Side-chain swaps in an antibody against a cyclic nucleotide-binding protein

The target is a bacterial cyclic nucleotide-binding domain-containing protein.

Target sequence: MLANHDTDLASRLRDIGLFGGLPDEVLRMLAGSLEVQDLEPGHVIFREGESGRDMFVLLDGEIEVLKRSKRNLEARVAVLGPNDWFGEMSILDVMPRSATVQAISPSRVLRISAHDLDTLYRRDLKAYSLLVLNIAREMSRRLRVADGLLADFVANMLDEYMRPRMPPRRA

Starting antibody Fv, numbered sequentially along each chain: VH: EVQLVESGGGLVQPGGSLRLSCAASGFTVSHYMMNWVRQAPGKGLEWVSWIISSLGSTYYADSVKGRFTISRDNAKNSLSLQMNSLRDEDTAVYYCARLLTGYMGKSLGVWGQGTTVTVSS VL: DIQMTQSPSSVSASVGDRVTITCRASQGIAHLLAWYQQKPGKAPKFLIYAASTLQSGVPSRFSGSGSGTDFTLTISSLQPEDFATYYCLQGWRTPFTFGGGTKVEIK

This is the structural model for those sequences.
Amino acid sequence: MLANHDTDLASRLRDIGLFGGLPDEVLRMLAGSLEVQDLEPGHVIFREGESGRDMFVLLDGEIEVLKRSKRNLEARVAVLGPNDWFGEMSILDVMPRSATVQAISPSRVLRISAHDLDTLYRRDLKAYSLLVLNIAREMSRRLRVADGLLADFVANMLDEYMRPRMPPRRA
Amino acid sequence: EVQLVESGGGLVQPGGSLRLSCAASGFTVSHYMMNWVRQAPGKGLEWVSWIISSLGSTYYADSVKGRFTISRDNAKNSLSLQMNSLRDEDTAVYYCARLLTGYMGKSLGVWGQGTTVTVSS
Amino acid sequence: DIQMTQSPSSVSASVGDRVTITCRASQGIAHLLAWYQQKPGKAPKFLIYAASTLQSGVPSRFSGSGSGTDFTLTISSLQPEDFATYYCLQGWRTPFTFGGGTKVEIK
Repeated sequence: MLANHDTDLASRLRDIGLFGGLPDEVLRMLAGSLEVQDLEPGHVIFREGESGRDMFVLLDGEIEVLKRSKRNLEARVAVLGPNDWFGEMSILDVMPRSATVQAISPSRVLRISAHDLDTLYRRDLKAYSLLVLNIAREMSRRLRVADGLLADFVANMLDEYMRPRMPPRRA
Repeated sequence: EVQLVESGGGLVQPGGSLRLSCAASGFTVSHYMMNWVRQAPGKGLEWVSWIISSLGSTYYADSVKGRFTISRDNAKNSLSLQMNSLRDEDTAVYYCARLLTGYMGKSLGVWGQGTTVTVSS
Repeated sequence: DIQMTQSPSSVSASVGDRVTITCRASQGIAHLLAWYQQKPGKAPKFLIYAASTLQSGVPSRFSGSGSGTDFTLTISSLQPEDFATYYCLQGWRTPFTFGGGTKVEIK
């Protein structure tokens, strides 16, 4: 009944980077077929180490990504908000979930199953390719940030080992 | 082009009310977390309130809780801040801002130009 | 609430100087820190996210570093347009909080 522009899922998908460049007819098809889930705070979407063949897009709300260190400490490695997606790594590399994902506020997610992806592949290979490319672009951005953090860490270690010496005075 | 434009600032007496608006263009307000941030004359930045996208959950700084209400009008693609029981310390430039999120952290990536609220007798 | 302590509160410097600004969090925030530049009468300008990644269009003389609780913004060779107030923002936990600001003034 209250079907304002917020409930027009196809229009909503256009703002999400995962679907960037997809034609409107594909967005309408996805909006009509993909499952939407409402989540309460504290709901665990999946746990590190579980098997899973689906990914998710956060339409609204706030979720946290948690990873257990080798010291058995659980650390928050990210906080995701609207337009972010997660769970794609298990689809891309066919490995168990790399982290635990949990809602921290009332949230709404769009679920994309392996079946949904296969349907897109068979129906519009070009759109499927764009979707995979958009995932790859985000992974590239994450890698560049991670490389920068690593470079900073290495520089700090080199500064510790190569403690600055008084520069020679001229004269 | 993504833009935010605030309006509705002005002079108001202590105890009065004022409603700020923020018009957005180039994106849909209900698809993003939106914020109000203020800056008192000669002071630093203070987060005031935010609204999470379509579910509409709201959050407020303790200093304004119970007096200010953040809302949005999806038909007008705008954000509002209703300010009641205004005090001298609410005098500030008020900015609306769009939150960017992701694995790389949260940040206020798009800001409006600000609108000035002055609370005095 | 996570408190963000910026230092110094102000610095006087000349064009060409190297300027370093620090921000300390009251608890660990990993790399979830942003830096902003604000000139008088203007809205803040987004400079750096994830502690060290420059926003598109930001000159390479700006750099950020740090993780955990201690963060640094560096301007390697100060330019006339860099005289401004700089703020850090933690994006780890609500309420999101700013540092008190560092005013960079011409000497």

All structures and binding effects here are model predictions, and experiments might show something different.

The first round tries heavy-chain L55G in CDR-H2. The leucine rests against target D60, P106, S107 and R108, and its backbone hydrogen-bonds to D60. Under this swap, predicted affinity hardly moves, so the starting design remains the incumbent, the best so far and the base for the next swap. Glycine only grazes D60, and the contacts do not explain why losing so much packing costs so little.

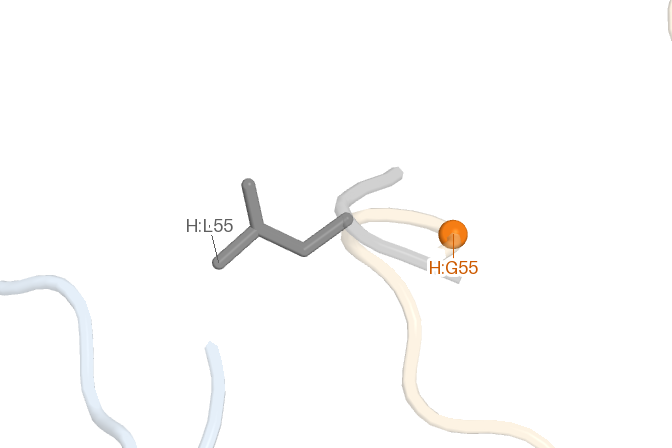
Heavy-chain L55G, with the old binder laid onto the new pose, has the old side chain gray and the new orange, while target residues, blue in close-ups, are too distant to draw. Throughout, dashed lines are the polar contacts of just the one model drawn; a bond that most other predictions lack is treated as absent in the text.

Heavy-chain H31E changes a CDR-H1 histidine that packs against target R12 and D15, hydrogen-bonds to D15 and bonds through its backbone to N83. Should the binder carry H31E, its predicted affinity will fall sharply. The model cannot place the variant reliably, but a negative charge beside the acidic D15 is a plausible cause.

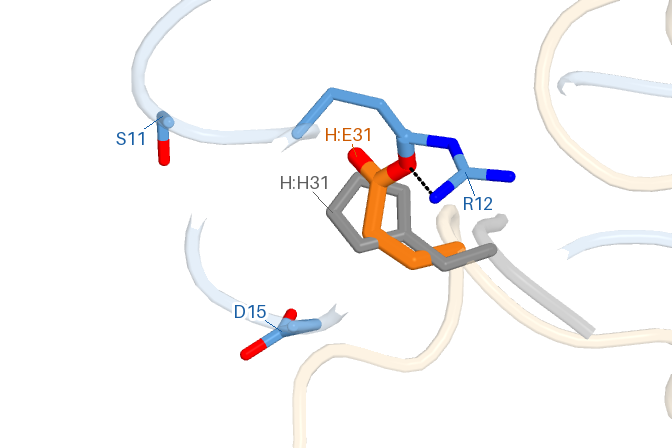
Heavy-chain H31E is shown with target S11, R12 and D15.

Heavy-chain H31Q + light-chain T53F replaces that same histidine and a CDR-L2 threonine that just brushes target V145. After these swaps, the binder is predicted to bind far more loosely. No dependable structure emerges. Glutamine may be a poor substitute for the histidine ring, though either swap could be responsible.

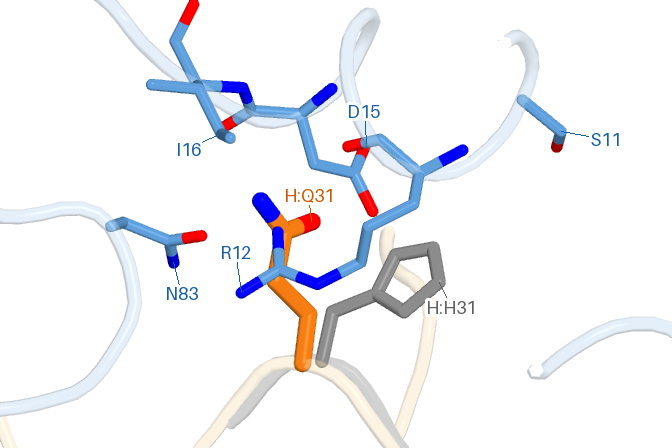
Heavy-chain H31Q, laid onto the earlier design's pose, appears with target S11, R12, D15, I16 and N83.

Heavy-chain H31Y puts a different ring where histidine meets target R12 and D15. Under H31Y, computed affinity moves downward, though less than with glutamate. The pose is uncertain, but an aromatic ring alone seems insufficient. Histidine's compact size and hydrogen-bonding geometry may both matter.

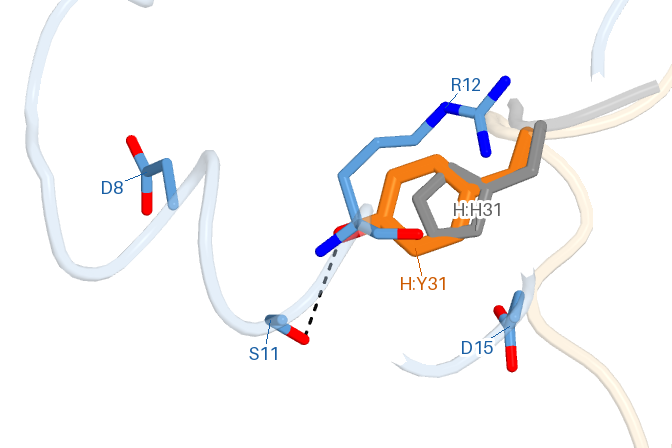
Heavy-chain H31Y is shown with target D8, S11, R12 and D15.

Heavy-chain T101V + Y103K alters CDR-H3. The threonine hydrogen-bonds to target D84 and the G81 backbone, while the tyrosine lies against target V65, A78, L80 and R142. Should the binder carry both swaps, its affinity is expected to fall steeply. The new contacts are unresolved. Valine lacks threonine's hydroxyl, and lysine would bring a positive charge to a largely hydrophobic patch beside an arginine, so both could hurt.

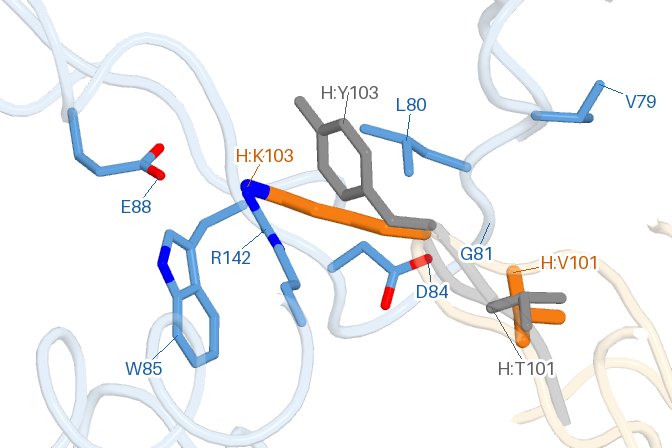
Heavy-chain T101V + Y103K, laid onto the earlier design's pose, appears with target residues including L80, G81, D84 and R142.

Heavy-chain G102S adds a side chain to a CDR-H3 residue whose backbone hydrogen-bonds to target D84. After G102S, the binder is predicted to bind more loosely. No trustworthy pose shows why, but glycine may allow a close approach or a backbone shape that serine disfavors.

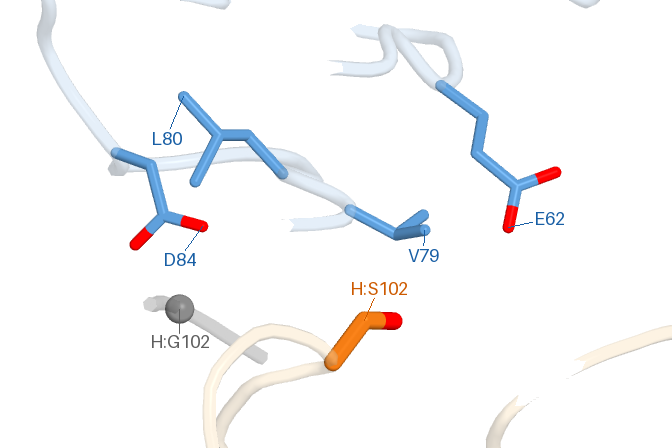
Heavy-chain G102S, laid onto the earlier design's pose, appears with target E62, V79, L80 and D84.

Heavy-chain S53H replaces a CDR-H2 serine that hydrogen-bonds to target D60 and the L59 backbone and touches P82. Under S53H, modelled affinity moves downward. The bound arrangement is unclear, although a ring is probably too bulky for a niche that suits a small hydroxyl.

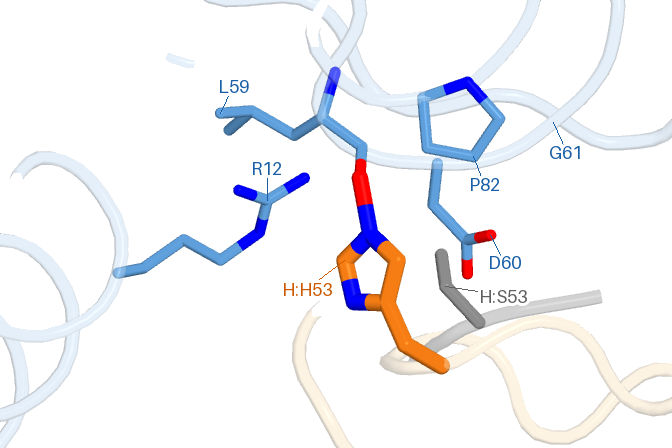
Heavy-chain S53H is shown with target R12, L59, D60, G61 and P82.

Heavy-chain Y32L + S53R changes that serine along with a CDR-H1 tyrosine in faint contact with target D15 and N83. Should the binder carry this pair, its predicted affinity will fall a long way. The model settles on no firm pose. Arginine might complement target D60 in charge yet crowd the site, and losing the tyrosine may add to the cost.

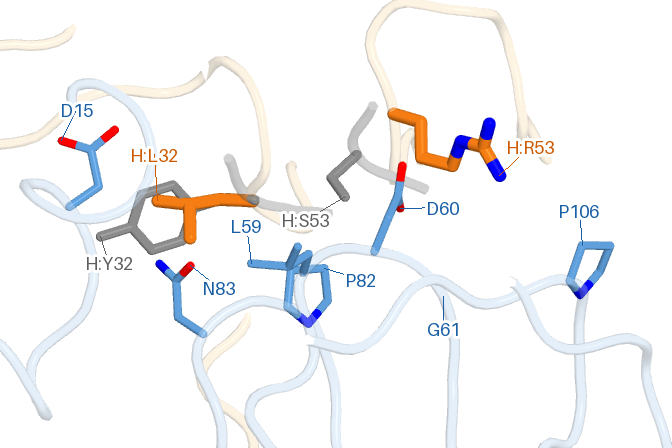
Heavy-chain Y32L + S53R is shown with target residues including D15, L59, D60, P82 and N83.

Heavy-chain H31G + T101V removes the histidine ring facing target D15 and the hydroxyl facing target D84. After these swaps, the binder is expected to bind much more loosely. Its placement is doubtful. Both swaps delete hydrogen-bonding groups, a likely explanation, but their shares cannot be separated.

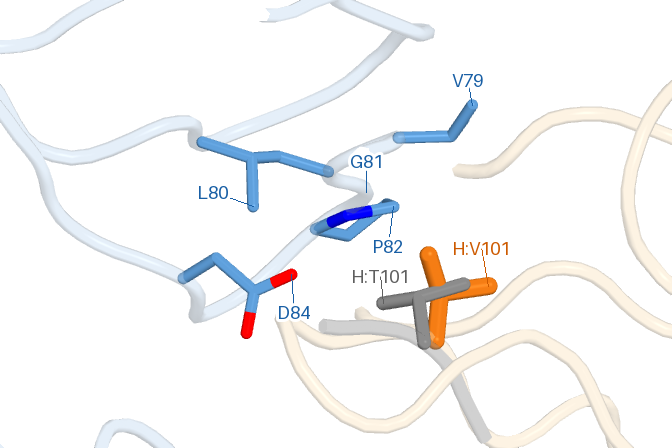
Heavy-chain T101V is shown with target V79, L80, G81, P82 and D84.

Light-chain A50Y enlarges a CDR-L2 alanine that scarcely reaches V145 and L149 on a target helix. Under A50Y, predicted affinity stays about level, and the swap is not kept. Tyrosine packs against both residues, while target E62 gains packing from heavy-chain M33 and loses it from heavy-chain K106. There seems to be room here, but little reward for filling it.

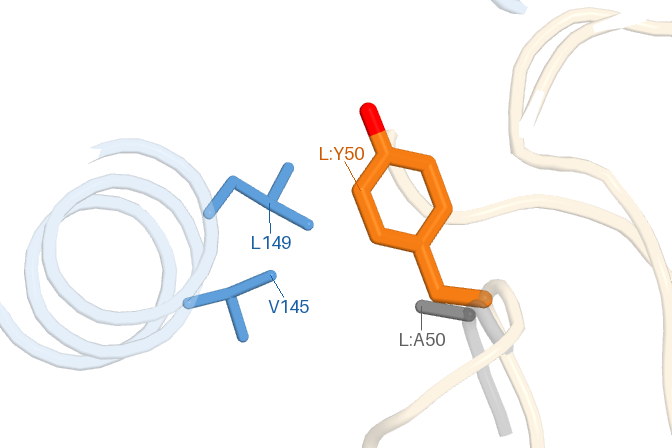
Light-chain A50Y is shown with target V145 and L149.

Heavy-chain H31Q + G102H changes the residues that hydrogen-bond to target D15 and D84, respectively. Should the binder carry both, its computed affinity will drop heavily, leaving the starting design as the incumbent. No reliable contacts can be read. The result fits earlier signs that these positions resist change, without showing which matters more.

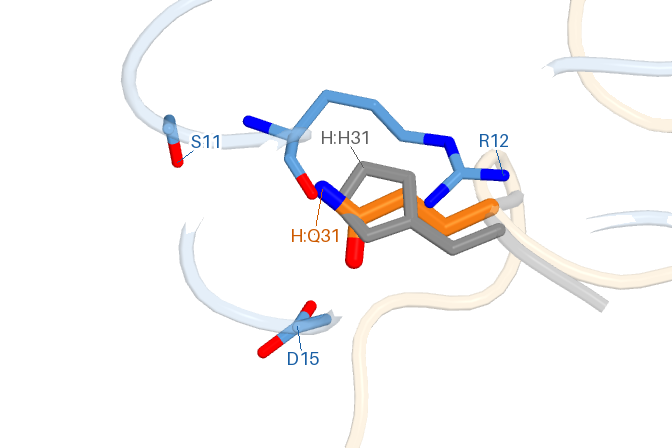
Heavy-chain H31Q is shown with target S11, R12 and D15.

Light-chain L32Y replaces a CDR-L1 leucine that has no lasting contact with the target. After L32Y, the binder is predicted to bind far tighter, and this variant becomes the incumbent. Tyrosine packs against target A78 and V79 and hydrogen-bonds to the V79 backbone. Its longer reach and hydroxyl probably let it engage a strand that leucine misses. Elsewhere, heavy-chain Y32 and W50 gain packing against target D15 and E62, respectively, as does light-chain W92 against target V79, while heavy-chain T101 loses its bond to target G81.

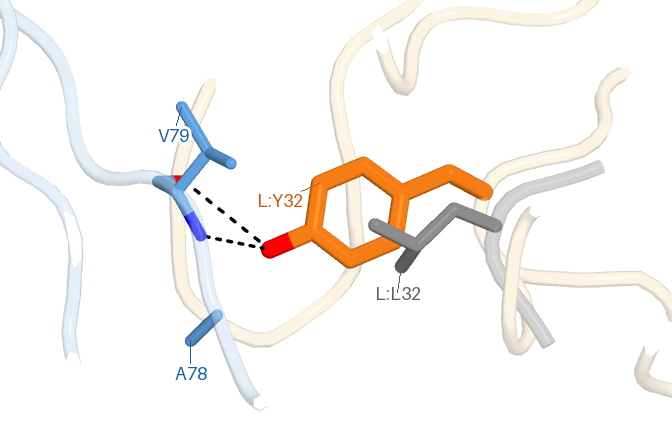
Light-chain L32Y is shown with target A78 and V79.

On this new base, light-chain A30I changes another CDR-L1 residue without a consistent target partner. Under A30I, modelled affinity is essentially unmoved, and the incumbent stays. Isoleucine reaches target V77, but light-chain Y32 loses its packing against target V79, so the effects may cancel.

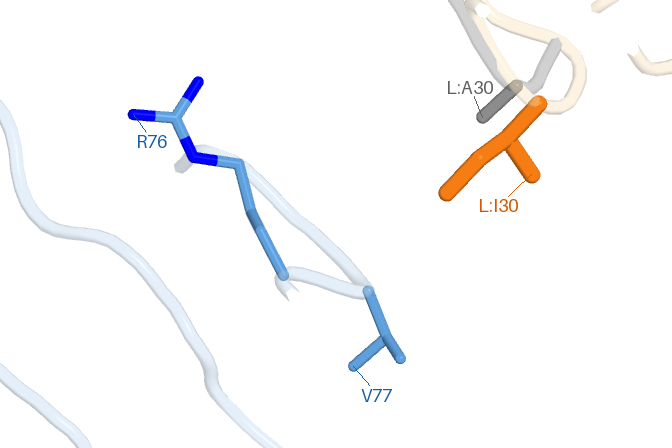
Light-chain A30I is shown with target R76 and V77.

Heavy-chain M33I + T101V replaces a CDR-H1 methionine resting on target P82 and the threonine that now hydrogen-bonds to target D84 and the P82 backbone. Should the binder carry this pair, its predicted affinity will fall sharply. The complex cannot be modelled with confidence. Every pair containing T101V has fared badly, which casts suspicion on the missing hydroxyl, although that swap has not been tested alone.

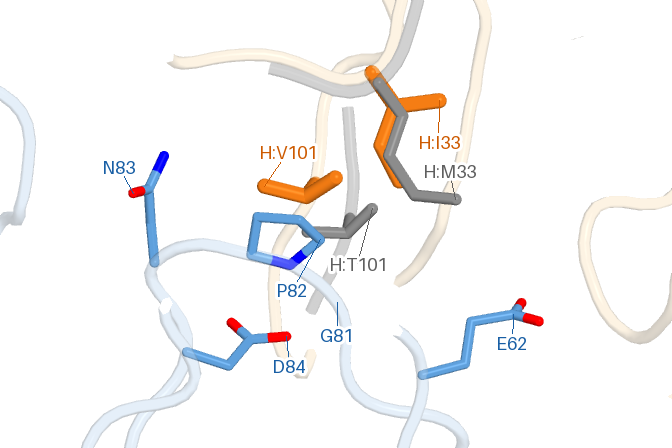
Heavy-chain M33I + T101V is shown with target E62, G81, P82, N83 and D84.

Light-chain R93E reverses the charge of a CDR-L3 arginine lying near the similarly positive target R76. After R93E, the binder is expected to bind much as before, and the swap is set aside. The like-charge pairing disappears, but glutamate only skims R76 and forms no salt bridge. Perhaps water screens these charges enough that their sign matters little.

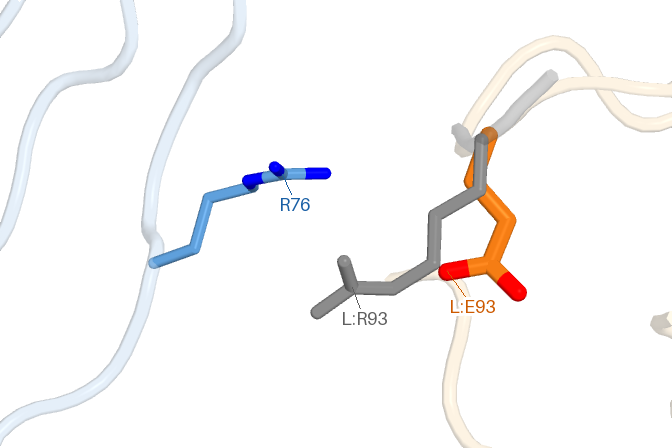
Light-chain R93E is shown with target R76.

Heavy-chain M33I + light-chain A30I revisits the methionine on target P82 and the alanine with no regular partner. Under these swaps, predicted affinity moves upward, and both join the incumbent. Heavy-chain I33 still meets target P82, and light-chain I30 reaches target V77. Some packing is lost: heavy-chain Y32 with target D15, heavy-chain I52 with target D60, and light-chain Y32 with target V79. Since A30I alone is neutral, M33I appears to help, independently or in combination. The less flexible isoleucine may sit better against proline, but the contacts do not settle this.

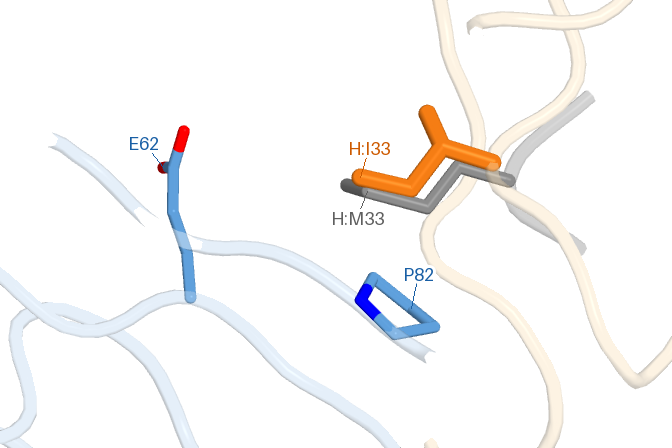
Heavy-chain M33I is shown with target E62 and P82.

Heavy-chain K106R changes a CDR-H3 lysine that forms a salt bridge with target E62 and leans on V79. Should the binder carry K106R, its predicted affinity will rise, so the swap enters the incumbent. Arginine preserves both contacts, although it approaches the positive target R76 and heavy-chain T101 loses its bond to target P82. Its broad guanidinium group may pair better with the glutamate, an advantage the contacts alone do not establish.

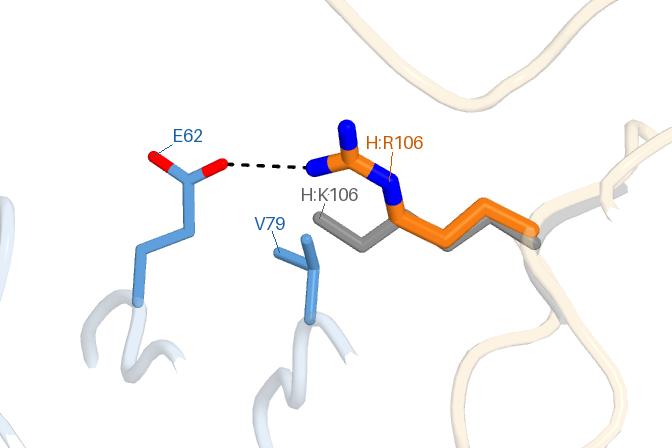
Heavy-chain K106R is shown with target E62 and V79.

The best design overall carries heavy-chain M33I + K106R and light-chain A30I + L32Y. It is predicted to bind far more tightly than the start, with a confidently modelled interface.

Final sequence: VH: EVQLVESGGGLVQPGGSLRLSCAASGFTVSHYIMNWVRQAPGKGLEWVSWIISSLGSTYYADSVKGRFTISRDNAKNSLSLQMNSLRDEDTAVYYCARLLTGYMGRSLGVWGQGTTVTVSS VL: DIQMTQSPSSVSASVGDRVTITCRASQGIIHYLAWYQQKPGKAPKFLIYAASTLQSGVPSRFSGSGSGTDFTLTISSLQPEDFATYYCLQGWRTPFTFGGGTKVEIK

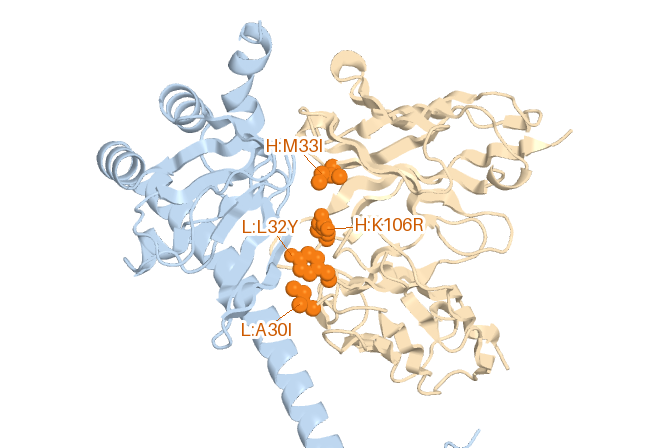
The whole final complex shows the target in pale blue, the binder in pale orange and the side chains that differ from the start as orange spheres.

Against this target, the predictions favor a heavy chain that meets the acidic residues with well-fitted hydrogen bonds: histidine at 31 for target D15, small serines at 53 and 54 for target D60, and threonine at 101 with glycine at 102 for target D84. They prefer arginine to lysine at heavy-chain 106, opposite target E62. Heavy-chain Y103 covers the hydrophobic patch around target V65, A78 and L80, though its individual worth, like that of heavy-chain S54 and T101, is untested.

The largest predicted gain comes from tyrosine at light-chain 32, which reaches the backbone of target V79. Isoleucines at heavy-chain 33 and light-chain 30, facing target P82 and V77, are favored together. Heavy-chain 55 and light-chain 50 and 93 tolerate the swaps tried but gain nothing from them. The predictions argue against replacing heavy-chain H31, especially with an acid, against enlarging heavy-chain S53 or G102, and against combinations that remove the hydroxyl of heavy-chain T101.